User: One arginine in this target, a four-helix bundle protein from Chloroflexota, meets the starting binder's backbone, an aspartate and aromatic rings all at once.

Target: MASGAELRERTKAYASRIIKLYSHLQQTHRFDDAAMVLGKQLLRSGTSVAANHREAKYTRSKADRIAKFNIILQELEESALWLELLNDHHMANAEGLRQVLDETNQLIGIFITSMKTLHSEQGDA

Starting binder: MDDDFDWDGEYAISTTAFSIKIYIEFIKEAFENGDIEDAEFSIEQLKEKEEKLEKLIKRYKEQKQ

Folding the sequences together gives this model.
């Protein structure tokens, strides 16, 4: 229940950073098939975080909201993998990639804590 | 060529400030649910984010000098 509106804006900002990274890869690594495949996978998983979070607002039970948060966590873990691979292979600026990876890990922590709070609440509609 | 995917100080400050606000709400929710262990975890996270924010602001000010 911690601030749905603040998480909405934060996950949108995260998606925007992912889009900027993808655009950068298109400019700098257009003919590197591995970079473009990784970038495309990251674009899908990273933007899905915000989309799924917005869907969670309209779930009709605590169990459904927890299930949606688990999907968000899966997308964040997948995004972390793609970011790590981009960094390991030096496909974008390392400090910029680590910044996005750090935010990915922070969001993971926030959604885990949110699910623990949901599990602690009594009553499920 | 401009490499425009560098470390973004404004983004770092913004996300850290959001984390501070979020962990304050987590502390409130933990006490409302009687979960002291979760409250203690969130307090520790809050301390870490406040320290991080101070360092980010210092770095930002030094880059402007």
């Amino acid at each position: 229940m911690a601030s749905g509106a603040e998480l909405r804006e934060r996950t949108k900002a995260y998606a925007s950073r992912i889009i900027k990274l993808y655009s950068h890869l298109q400019q700098t690594h257009r003919f590197d098939d591995a970079a473009m495949v990784l970038g495309k996978q990251l674009l899908r998983s990273g933007t899905s975080v915000a989309a799924n979070h917005r869907e969670a607002k309209y779930t009709r039970s605590k169990a459904d909201r927890i299930a949606k948060f688990n999907i968000i966590l899966q997308e964040l873990e997948e995004s972390a993998l793609w970011l790590e691979l981009l960094n390991d292979h030096h496909m974008a600026n390392a400090e910029g990639l680590r910044q996005v990876l750090d935010e990915t890990n922070q969001l993971i922590g926030i959604f885990i804590t949110s699910m623990k709070t949901l599990h602690s609440e009594q009553g499920d509609a | 060529m401009d490499d425009d995917f560098d470390w973004d100080g404004e983004y770092a400050i913004s996300t850290t400030a959001f984390s501070i606000k979020i962990y304050i709400e987590f502390i409130k929710e933990a006490f409302e649910n009687g979960d002291i262990e979760d409250a203690e975890f969130s307090i520790e996270q809050l301390k870490e984010k406040e320290e991080k924010l101070e360092k980010l602001i210092k770095r930002y000010k030094e880059q402007k000098q």

How should I read the comparisons?

Expert: That arginine is target R17. The structures are models, so every effect on binding is a prediction too. Each variant is built on the reference, the best design so far, and compared with it.

User: If we introduce F18→R/E29→L in the binder's first helix, should we expect improvement?

Expert: No, expect a steep decline, with no reliable pose. F18 rests against target R10, where another arginine could be repelled. Leucine also cannot replace E29's hydrogen bond to the target's A2 backbone. Either could be responsible.

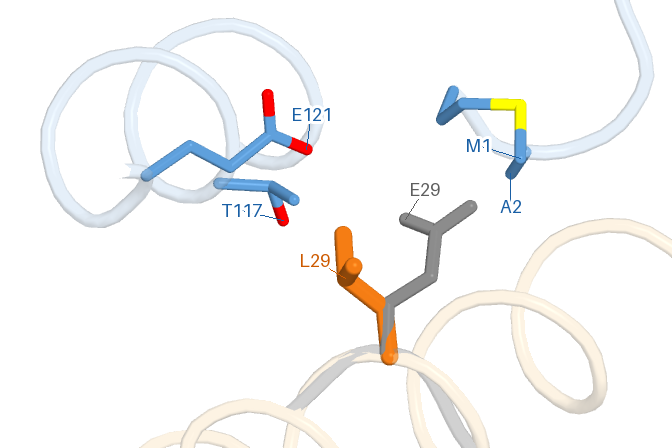
E29→L, overlaid on the earlier pose near target M1, A2, T117 and E121, with the old side chain gray, the new orange and target residues blue. Only one of the repeated predictions is pictured each time, with dashes for its possible hydrogen bonds; some don't hold up in repeat predictions, and the text doesn't count them.

User: Would you keep the A12→L/K49→P/R59→H variant or drop it?

Expert: Drop it; predicted binding suffers badly, and the placement becomes uncertain. First-helix A12 only grazes target Q99. In the second helix, K49 hydrogen-bonds to target Q106 and R59 pairs with target E95. Both links are at risk, and proline may distort that helix.

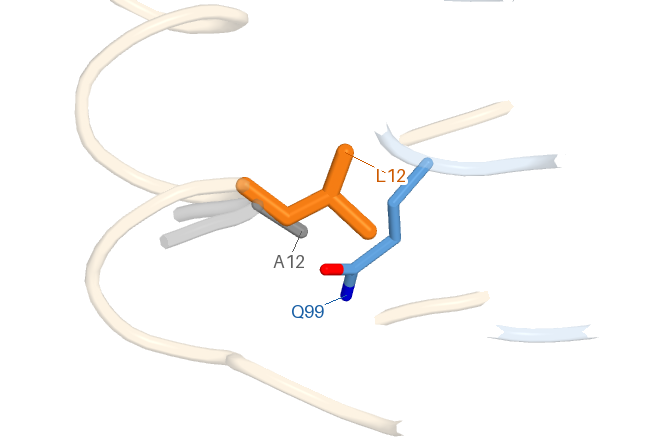
A12→L beside target Q99.

User: Would D6→E/T15→N strengthen the binder's grip?

Expert: Yes, modeled binding strengthens, making this the reference. Position 6, in the binder's opening loop, keeps its backbone bond to target R17. In the first helix, N15 retains threonine's contacts, packs against target R10 and adds a hydrogen bond to target E103. That amide plausibly helps, although binder D8 loses its salt bridge to R17.

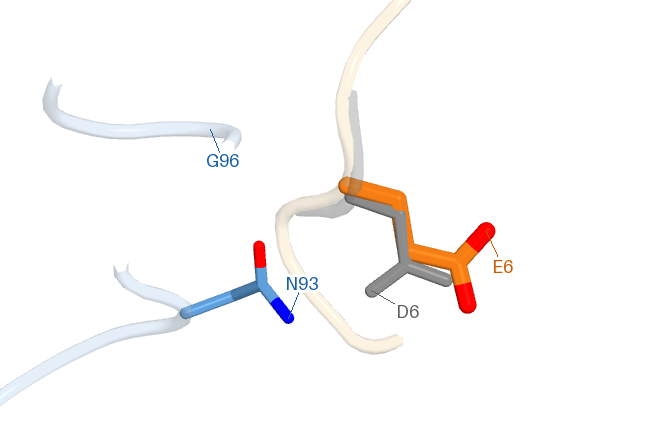
D6→E near target N93 and G96.

User: Should we expect F26→I/R59→A to improve things?

Expert: No, expect a large decline and no dependable pose. F26's ring, on the first helix, covers target M1, I110, T113 and S114, a patch isoleucine may fill poorly. Alanine also removes the salt bridge to target E95, so the blame is unresolved.

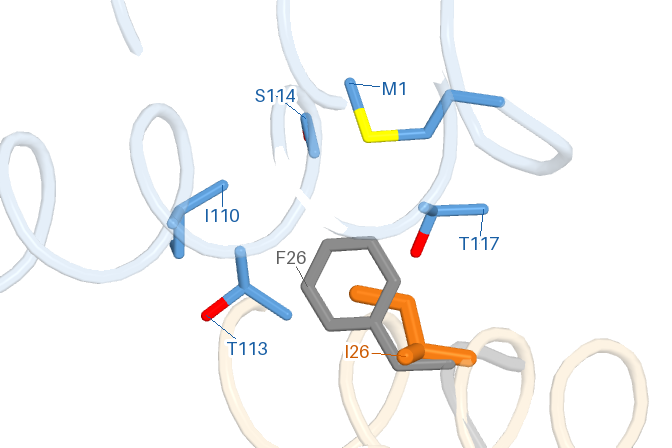
F26→I, overlaid on the earlier pose near target M1, I110, T113 and S114.

User: Keep or drop D3→N/N15→E?

Expert: Drop it; computed binding suffers. Loop position 3 keeps its backbone bond to target H24. E15, however, loses asparagine's hydrogen bonds and puts negative charge beside target E103, making repulsion the likelier cause.

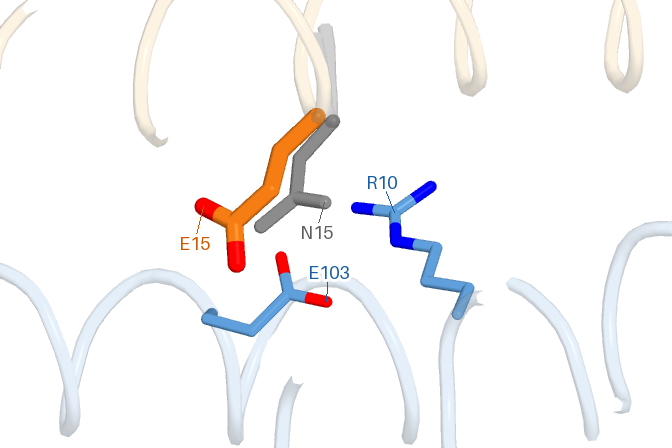
N15→E with target R10 and E103.

User: Would S19→T/K49→Y tighten the grip?

Expert: Yes, predicted binding strengthens, and this becomes the reference. First-helix T19 keeps serine's hydrogen bond to target R10 and adds one to target Q106. Y49 trades lysine's bond with Q106 for ring packing, while binder T16 gains a bond to it. Surrounding this glutamine more fully may explain the gain.

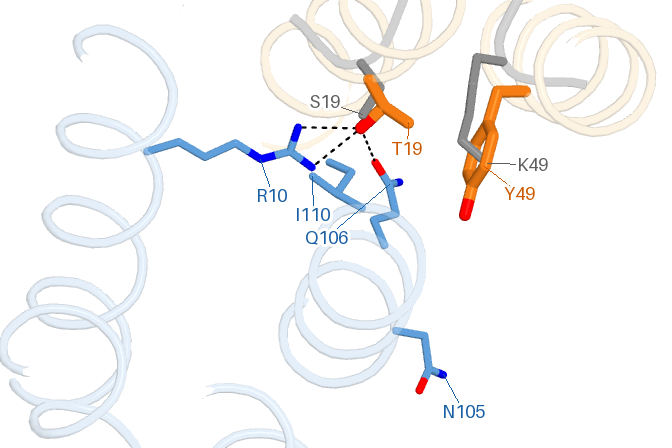
S19→T/K49→Y with target R10, N105, Q106 and I110.

User: If we introduce F41→Y/K52→R/R59→I in the second helix, should the binder improve?

Expert: No, expect a decline. Position 41 still only brushes target T113, and R52 preserves lysine's salt bridge to target D102. Isoleucine gives up the pairing with target E95, and binder T16 loses its bond to Q106; either loss could matter.

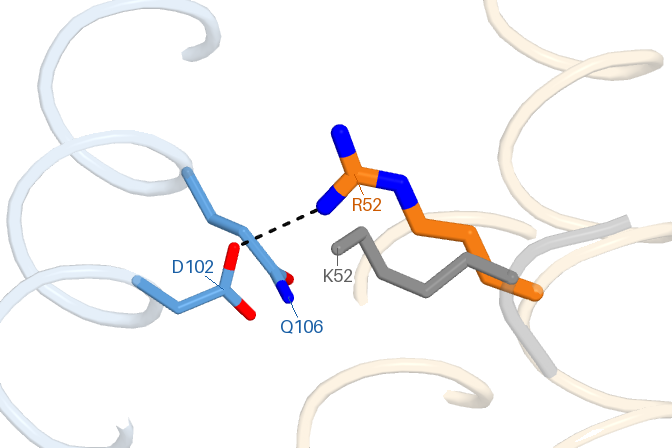
K52→R near target D102 and Q106.

User: Would you keep D2→S/Y23→F/R59→K?

Expert: Drop it; modeled binding suffers greatly. Loop position 2 hardly touches the target either way, and K59 still pairs with target E95. First-helix F23 lacks the hydroxyl that bonds to the target's G109 backbone. That may contribute, but binder D8 and Y11 lose contacts too.

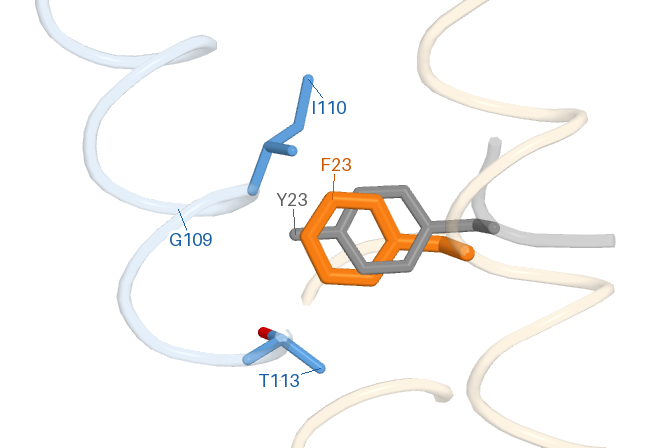
Y23→F with target G109, I110 and T113.

User: Would F18→S/D38→F/K52→Q strengthen the hold?

Expert: Yes, computed binding strengthens, giving a new reference. S18 replaces a bulky ring with a hydroxyl that hydrogen-bonds to target E6 and R10. In the second helix, D38 scarcely reaches the target, whereas F38 lies against its T113, K116 and T117. Q52 swaps the salt bridge to target D102 for a hydrogen bond. Both the polar fit and the added packing could help.

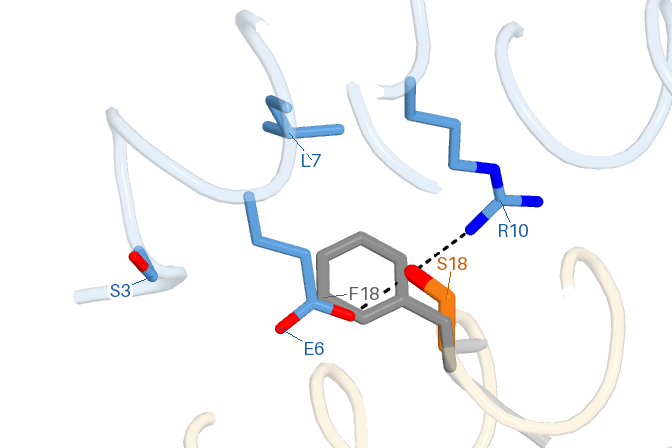
F18→S with target S3, E6, L7 and R10.

User: Should we expect improvement from F5→Y/E29→V?

Expert: No, expect a decline. Loop residue F5 nestles among target R17, K20, L21, H24, G96 and V100. Tyrosine keeps that packing and bonds to R17's backbone. V29 removes a negative charge near target E121 but makes no lasting contact. These contacts don't explain the decline.

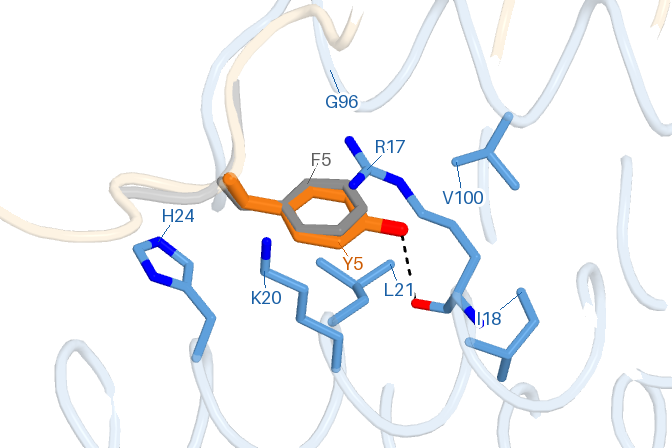
F5→Y among target R17, K20, L21, H24, G96 and V100.

User: Do we keep Y11→L/R59→K or drop it?

Expert: Either way; predicted binding hardly shifts, so the reference stays. First-helix L11 retains tyrosine's packing on target R17 but leaves target Q99, which binder A12 now touches. K59 preserves the E95 bridge, suggesting lysine alone doesn't explain the earlier large decline.

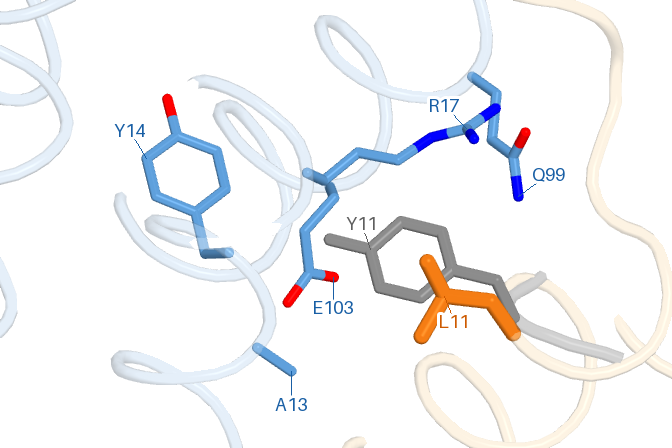
Y11→L near target A13, Y14, R17 and Q99.

User: Would F41→H/Q52→T strengthen the grip?

Expert: No, it weakens the modeled grip. The more polar H41 leaves target T113, and the shorter T52 no longer reaches target D102. Binder Y23 also loses its contacts with target G109 and T113, so the cost may be spread around.

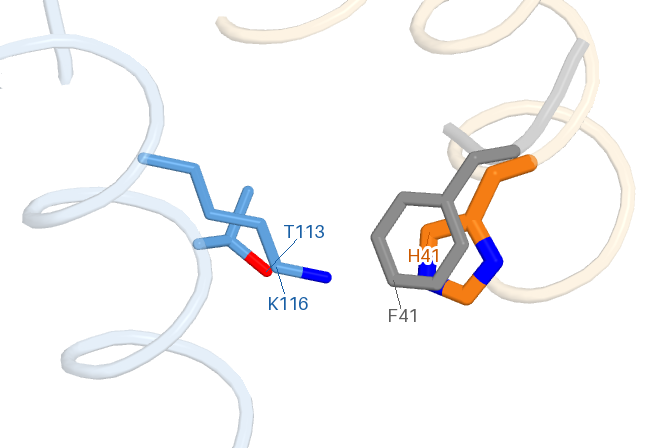
F41→H near target T113 and K116.

User: If we introduce S18→F/I22→D, should the binder improve?

Expert: No, expect a sharp decline. Restoring phenylalanine removes serine's hydrogen bonds. First-helix I22 packs against target L7 and I110, and aspartate brings charge to that greasy patch, close to the target's acidic E6. That mismatch probably contributes, though neither mutation is isolated.

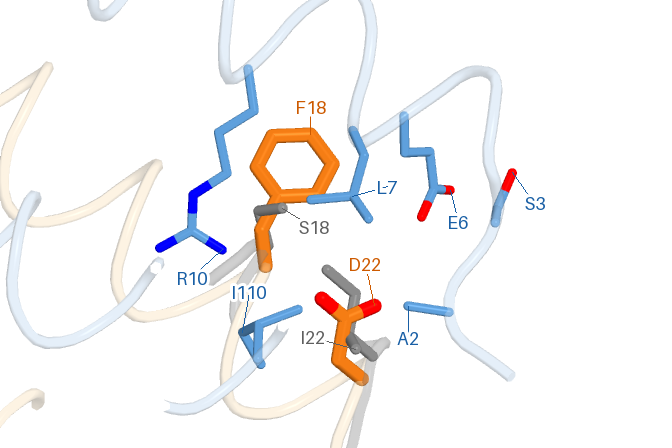
S18→F/I22→D near target E6, L7, R10 and I110.

User: Keep or drop Y11→L/E25→G?

Expert: Either way; computed binding stays level, and the reference stands. Leucine again holds target R17 without Q99, while glycine gives up first-helix E25's packing on target A2. Both lost contacts appear dispensable.

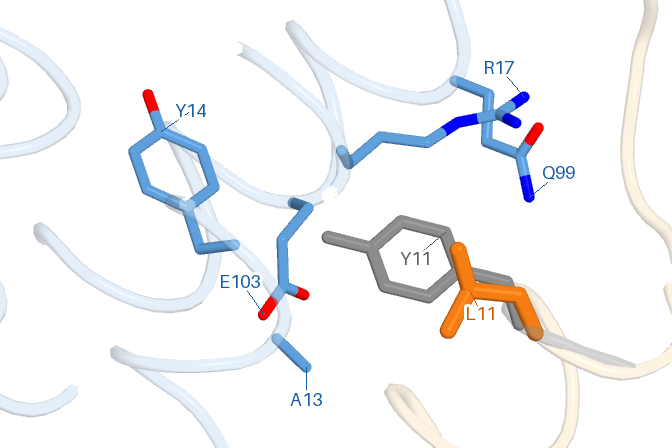
Y11→L with target R17, Q99 and E103.

User: Would K21→H/E29→V tighten binding?

Expert: No, predicted binding stays roughly where it was, as does the reference. First-helix K21 only skims target E6, whereas histidine packs and hydrogen-bonds there. V29 lightly touches target M1 and T117. Any gain may be offset as binder Y23 loses its G109 bond and both Y23 and F41 stop packing on T113. Valine seems tolerable, casting suspicion on F5→Y earlier.

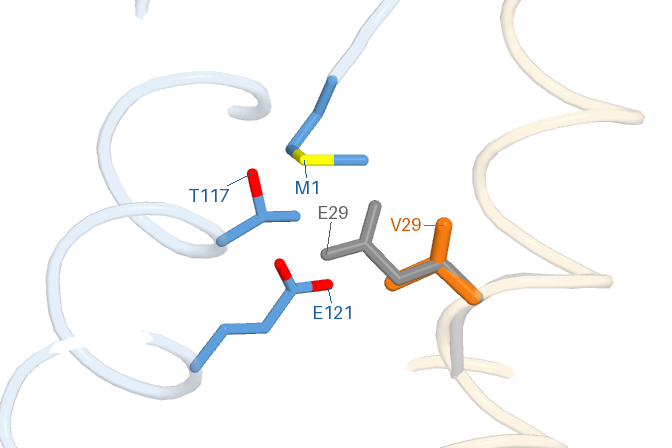
E29→V near target M1, T117 and E121.

User: Should we expect F5→W/D8→P to improve the binder?

Expert: No, expect a decline. The larger W5 reaches target A92, N93 and L97 but stops packing on R17. Proline, in the same loop, removes D8's salt bridge to R17, present in this reference, and its backbone bond to target Q99. Binder E6 and Y11 also let go of R17, suggesting a disturbed loop.

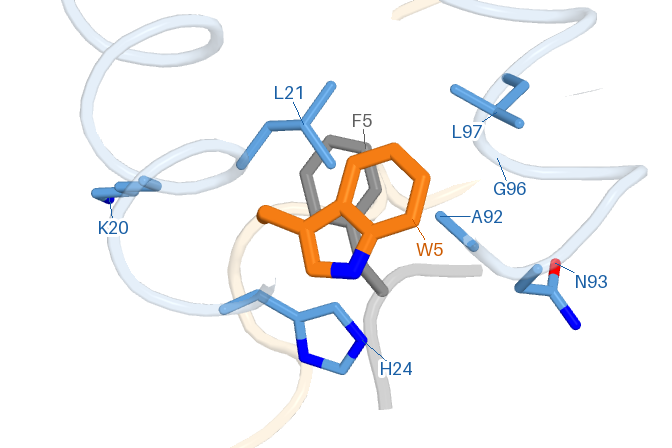
F5→W, with the old binder overlaid on the new pose, near target K20, L21, H24, N93 and L97.

User: Which design comes out best overall?

Expert: The one carrying D6→E/T15→N, S19→T/K49→Y and F18→S/D38→F/K52→Q. It is predicted to bind far better than the start, with a confidently modeled interface.

Its sequence: MDDDFEWDGEYAISNTASTIKIYIEFIKEAFENGDIEFAEFSIEQLKEYEEQLEKLIKRYKEQKQ

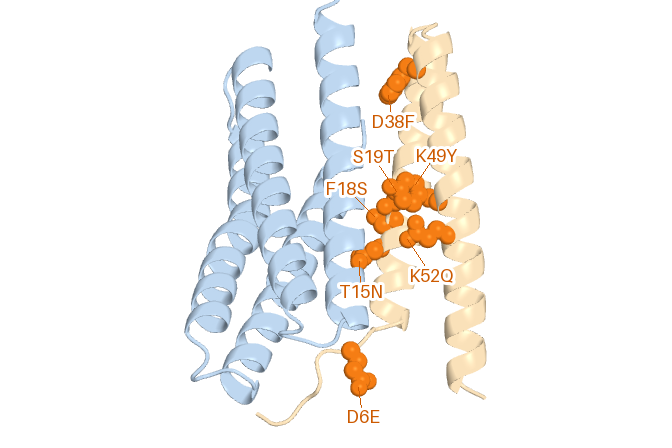
The whole final complex, target pale blue and binder pale orange, with side chains that differ from the start as orange spheres.

User: What does this target want from a binder?

Expert: The predictions favor a polar center flanked by packing, though mutations always come in groups, so individual credit is inferred. At the center, binder N15, T16, S18 and T19 offer neutral hydrogen-bonding side chains to target E6, R10, E103 and Q106, with Y49 resting on Q106.

On one flank, the binder's loop places F5 beside target L21 and V100, while D8 meets R17. On the other, hydrophobic I22 covers target L7 and I110, and aromatic Y23, F26, F38 and F41 gather around T113. Binder position 52 suits a polar side chain long enough to reach target D102, and 59 a positive charge for target E95. Positions 11, 21 and 25 look more forgiving.

The predictions argue against acids at binder 15 or 22, arginine at 18, larger rings at 5, proline at 8 or 49, and stripping the ring from 26 or the hydroxyl from 23.